The target is mycothiol acetyltransferase from Planococcaceae.

Target sequence: MNFQIRQARPGDSEAVAPLIVNAIGEIADHMTAENEPEKILQKLRAMVEGEHTRHSHRFTYVAEVDEAIAGILVLYHGKEAEALDRYLIEQLKQEGHARTIEPEAHLDEWYIDTVSVDPAFQGQRIGSRLFEYAETIVAENGGGKLALNVDLQKEGAIRLYHRLGFAITEPWTIIGEPFHHMVKTI

Starting binder: SDEEREAILADAREFARRYRNGKIFFDDDDDGDDEERRARRIAGRLRILLYLGNLDRAAELYAAYLAQ

All structures and binding effects here are computed; none has been measured in a lab.

## Round 1: K23I

The binder's loop residue K23 forms salt bridges with the target's E104 and D113, and backbone hydrogen bonds with target A23 and V115. K23I is predicted to weaken binding and is dropped. No reliable pose emerges, plausibly because isoleucine offers nothing to the two acidic side chains.

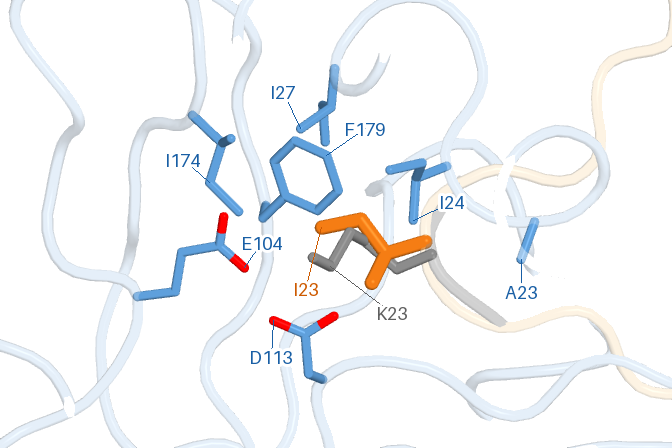
K23I near target E104 and D113, with the old side chain gray, the new one orange and target residues blue. These views use one predicted model apiece and draw its polar contacts as dashes; only those that persist from model to model count as bonds in the text.

## Round 2: I24F

Next along the binder loop, I24 sits against target V115, F131, L148 and Y161. With phenylalanine, predicted binding is about the same, so I24 stays. The ring trades target F131 for I112 and T114, suggesting that this hydrophobic site accommodates either shape.

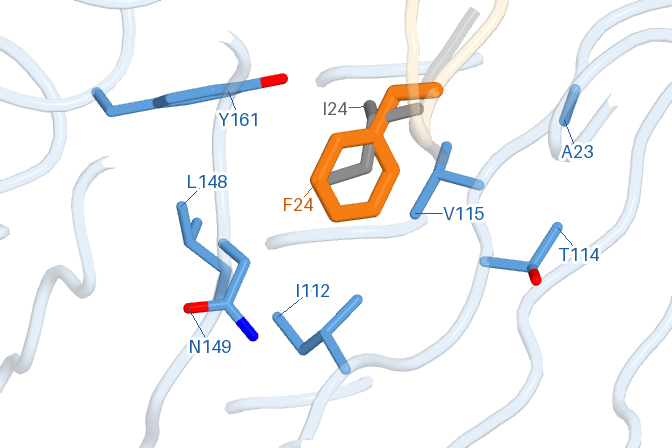
I24F among target I112, T114, V115, L148 and Y161.

## Round 3: F26Q and R45E

The binder's loop residue F26 touches target V115, V117, G127, F131 and L160, while R45, in its second helix, rests on target P119. Together the substitutions are predicted to strengthen binding, and both enter the working design.

Q26 only grazes target V115, and E45 keeps P119. Elsewhere, binder R20 gains a salt bridge to target E177, and binder Y51 a hydrogen bond to target D29. A shift in seating may explain the gain, but neither substitution can be credited alone.

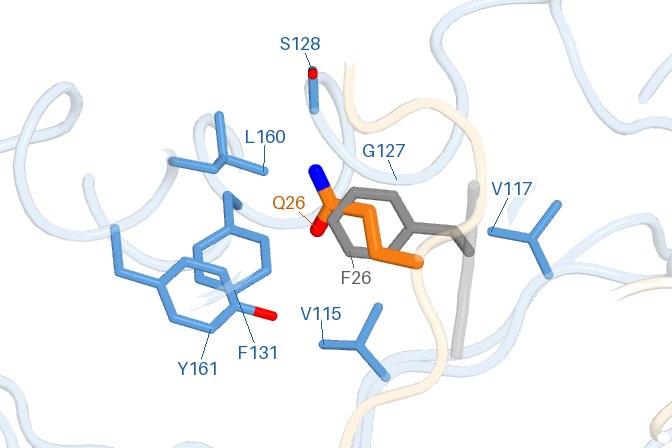
F26Q beside target V115, V117, F131 and L160.

## Round 4: D28E

D28, in the binder loop, has no consistent target contact at this stage. Lengthening it leaves predicted binding essentially unchanged, and the aspartate remains. E28 merely brushes target R125 and S128, apparently too loosely to help.

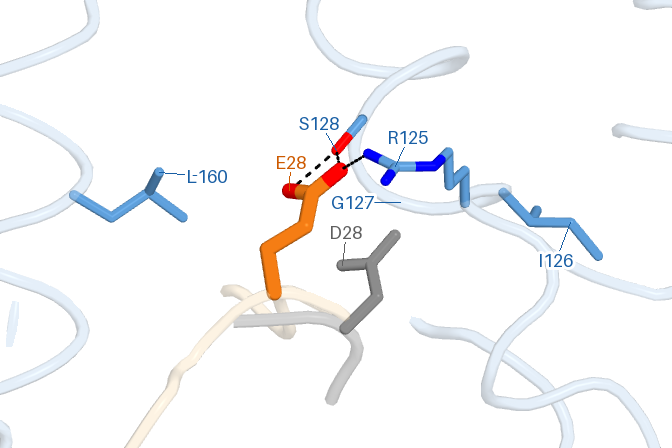
D28E near target R125 and S128.

## Round 5: R41Y

In the binder's second helix, R41 lightly touches target P119 and Q122. Tyrosine makes no clear difference to predicted binding and is not adopted. It settles against target Q122, but this contact seems to add little.

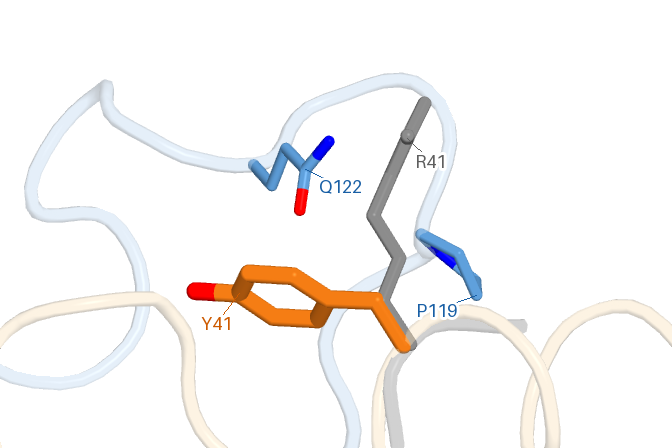
R41Y beside target P119 and Q122.

## Round 6: Y51W

Farther along that helix, binder Y51 lies against target V21, P37, I40 and L41 and hydrogen-bonds to target D29. Y51W is predicted to weaken binding greatly and is discarded. The complex has no dependable pose. Tryptophan lacks the hydroxyl and may be too bulky for this patch between target helices.

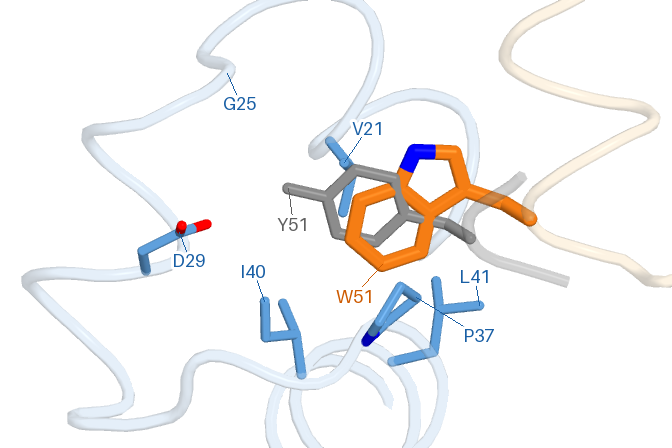
Y51W with target V21, D29, P37, I40 and L41.

## Round 7: E45D

The binder's E45 rests on target P119. Shortening it is predicted to weaken binding sharply, so glutamate stays. No trustworthy pose remains. Arginine and glutamate both reach the proline, so length may matter, and aspartate is also a poorer helix former.

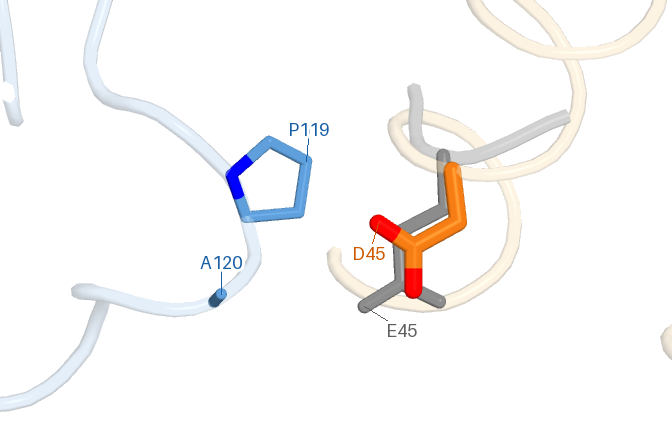
E45D near target P119 and A120.

## Round 8: R20K and D27L

In the binder loop, R20 forms salt bridges with target D151 and E177, and D27 skims target V117. The pair is predicted to weaken binding, and neither is kept.

L27 gains contact with target G127 and L160, but K20 loses both salt bridges, and binder R47 and Y51 lose hydrogen bonds. Lysine may be unable to span the acids as arginine does, though the two effects cannot be separated.

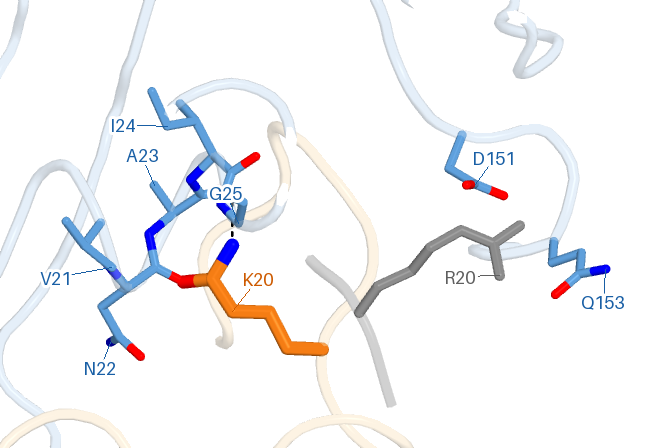
R20K near target G25 and D151.

## Round 9: L52A

L52, in the binder's second helix, leans on target L41. Trimming it is predicted to strengthen binding, and A52 joins the working design. Alanine has only slight contact with target E38 and L41, while binder F25 picks up target Q122. Less bulk here may let the binder settle more comfortably.

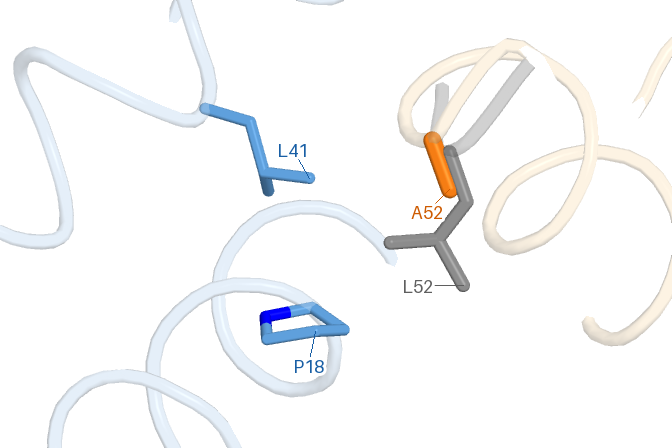
L52A near target P18 and L41.

## Round 10: A16V

A16 lies in the binder's first helix, without a persistent target contact. Valine is predicted to weaken binding and is set aside. It makes no lasting contact either, so the interface offers no direct explanation. Its branched side chain may suit the helix less well.

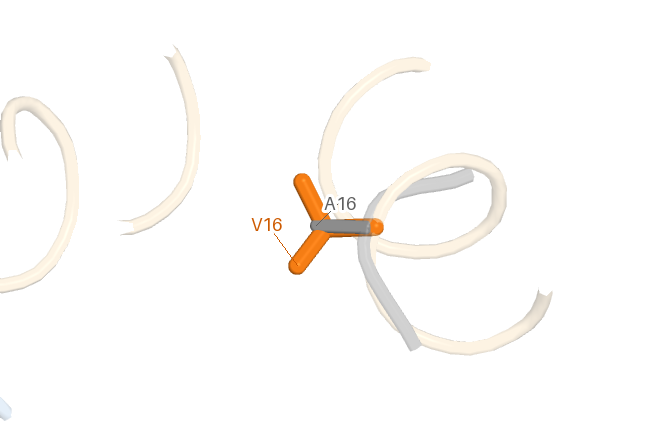
A16V, with no target residue close enough to draw.

## Round 11: D30P

The binder's loop residue D30 just reaches target G156. The prediction for proline is weaker binding, so D30 is retained. P30 sits more firmly on G156, but binder R47 loses its hydrogen bond to the backbone of target N22. A stiffer loop might disturb the fit elsewhere.

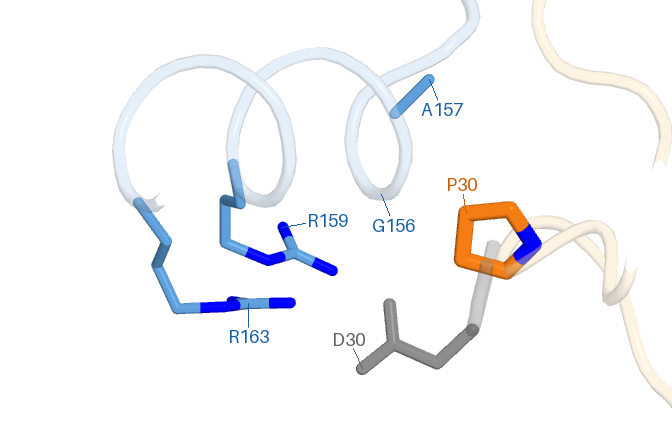
D30P near target G156, A157 and R159.

## Round 12: D31N

Binder D31, also in the loop, makes glancing contact with target G156 and R159. D31N is predicted to weaken binding and is not carried forward. Asparagine keeps both light contacts, while binder K23 loses packing against target D113 and binder R41 against target Q122. These small shifts do not clearly explain the result.

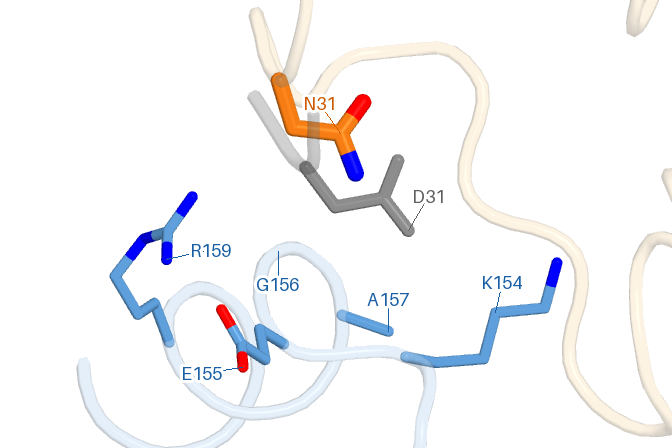
D31N beside target G156 and R159.

## Round 13: F25W and I48F

The binder's F25 pairs its backbone with target V115 and lays its ring against target V117 and Q122. I48, in the second helix, touches target P18, N22 and P119. Enlarging both is predicted to weaken binding severely, and both are rejected. No convincing pose is found. Crowding is plausible, but this round cannot assign it to either position.

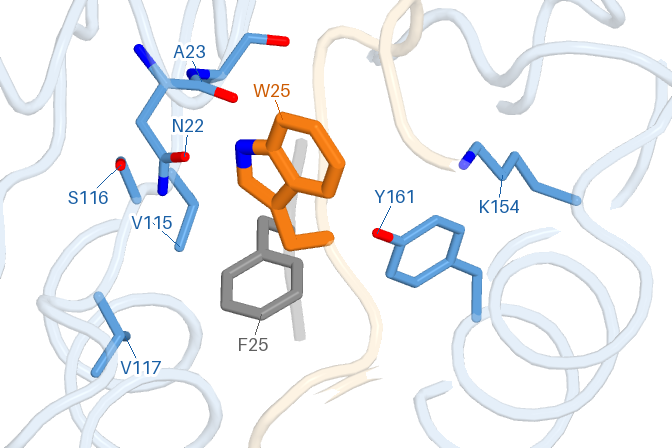
F25W, made together with I48F, near target N22, V115 and V117.

## Round 14: F25W

Here only binder F25 changes, starting from the same contacts with target V115, V117 and Q122. Tryptophan alone is predicted to weaken binding, so it is dropped again.

W25 keeps the backbone pairing and reaches target G127, F131 and Y161, while binder K23 loses target I174. The larger ring may push the loop out of its preferred position. The milder loss suggests that I48F added to the damage in round 13.

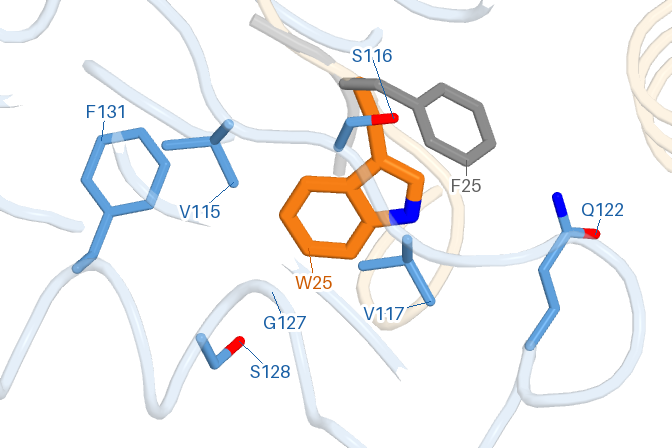
F25W among target V115, V117, G127 and F131.

## Round 15: D31Q

Binder D31 again starts out brushing target G156 and R159. Glutamine is predicted to leave binding about where it was, and D31 stays. Q31 holds no stable target contact. Both amides remove the negative charge, so charge loss alone cannot explain the result with asparagine.

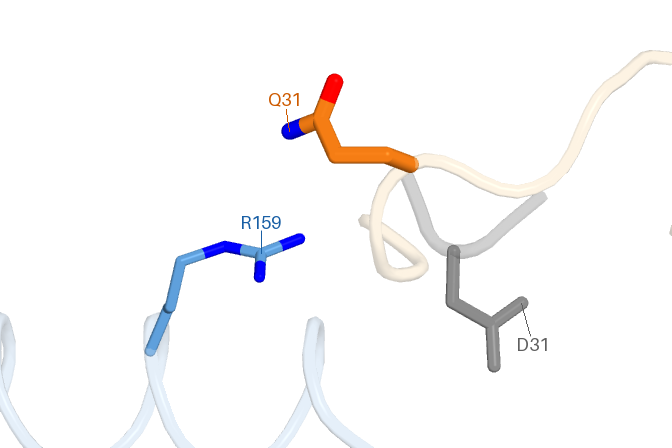
D31Q near target R159, with the old binder laid onto the new pose.

## Round 16: K23R and D28T

Binder K23 bridges target E104 and D113 and lies close to target R54. Binder D28 now touches target R125 and hydrogen-bonds to its backbone. The combination is predicted to weaken binding substantially and is discarded.

The model yields no reliable pose. Arginine keeps the charge, but its broader tip may fit poorly, and threonine could disrupt the loop. Either or both may be responsible.

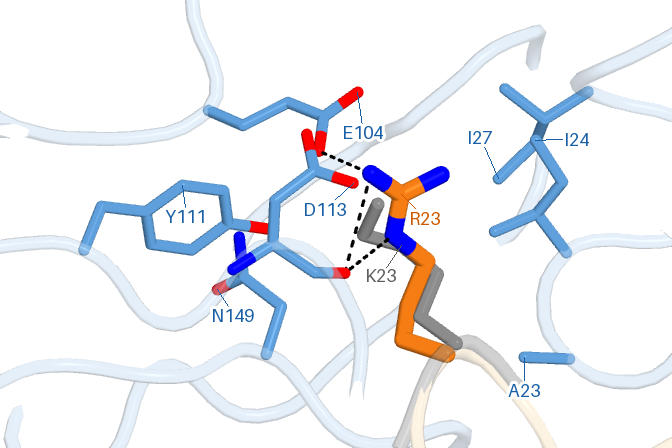
K23R near target E104, Y111 and D113.

## Round 17: G44A

G44, in the binder's second helix, makes faint contact with target N22 and P119. Adding a methyl group is predicted to weaken binding, so glycine remains. A44 presses on P119, and binder I48 loses target P18, as though the methyl props the helix away from the surface.

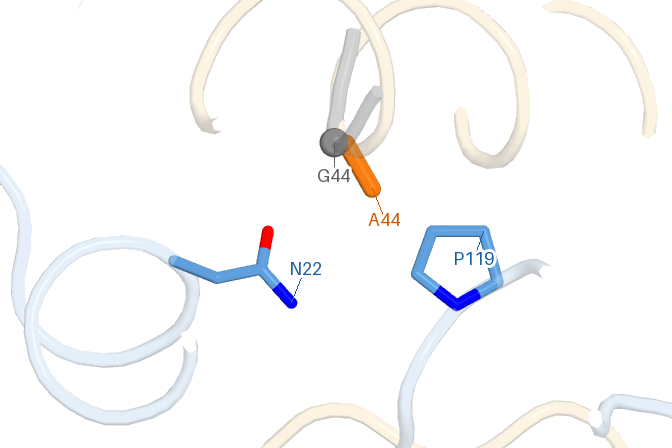
G44A beside target N22 and P119.

## Round 18: F25A

Binder F25 still pairs with the backbone of target V115 and touches target V117 and Q122. F25A is predicted to strengthen binding markedly and is kept.

A25 nestles against target N22, A23 and S116 and forms backbone hydrogen bonds with both V115 and V117. Binder Q26 now packs against those two valines as well. Removing the ring probably lets the loop lie closer along the target strand, which also fits the loss with tryptophan.

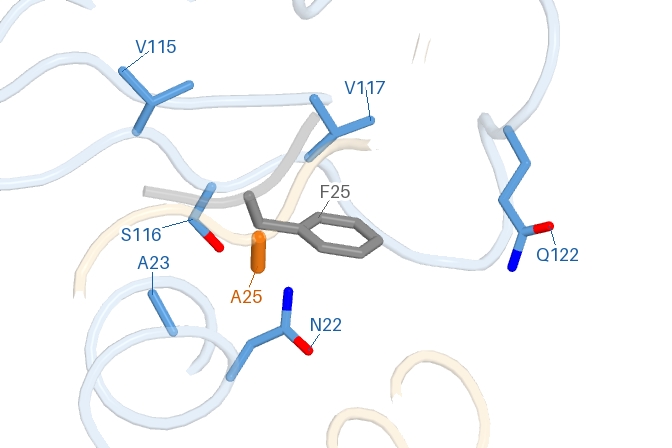
F25A among target N22, A23, V115, S116 and V117.

## What the target wants

The best design overall carries F25A, F26Q, R45E and L52A. It is predicted to bind much more strongly than the starting binder, with a confidently modelled interface.

Final binder: SDEEREAILADAREFARRYRNGKIAQDDDDDGDDEERRARRIAGELRILLYAGNLDRAAELYAAYLAQ

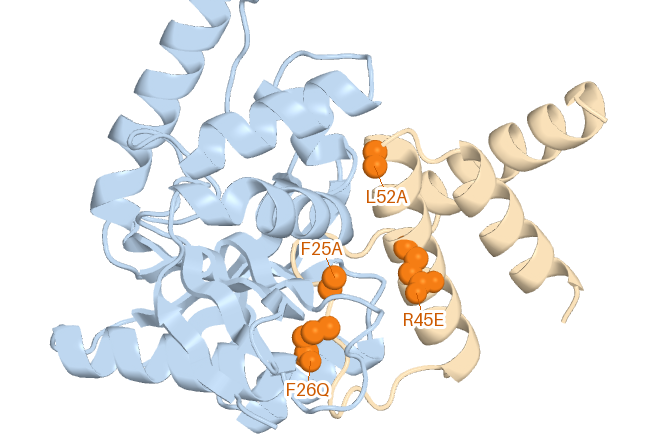
The final complex, with the target pale blue, the binder pale orange and side chains that differ from the start as orange spheres.

The predictions favor a binder loop that pairs its backbone with target V115 and V117, with a small side chain at position 25. Around it, they favor lysine at 23 for target E104 and D113, a hydrophobic residue at 24, and probably arginine at 20 for target D151 and E177. Glutamine works at 26, although it was only tested alongside R45E. In the final model, binder D29 and D31 also form salt bridges with target arginines, though glutamine was tolerated at 31.

On the binder's second helix, the predictions favor glycine at 44, a long side chain at 45 against target P119, isoleucine at 48, tyrosine at 51 and alanine at 52. They disfavor extra bulk at 25, 44, 51 and probably 48, along with valine at 16, isoleucine at 23, proline at 30, asparagine at 31 and aspartate at 45. On this target, close backbone fit appears to matter more than adding large hydrophobic side chains.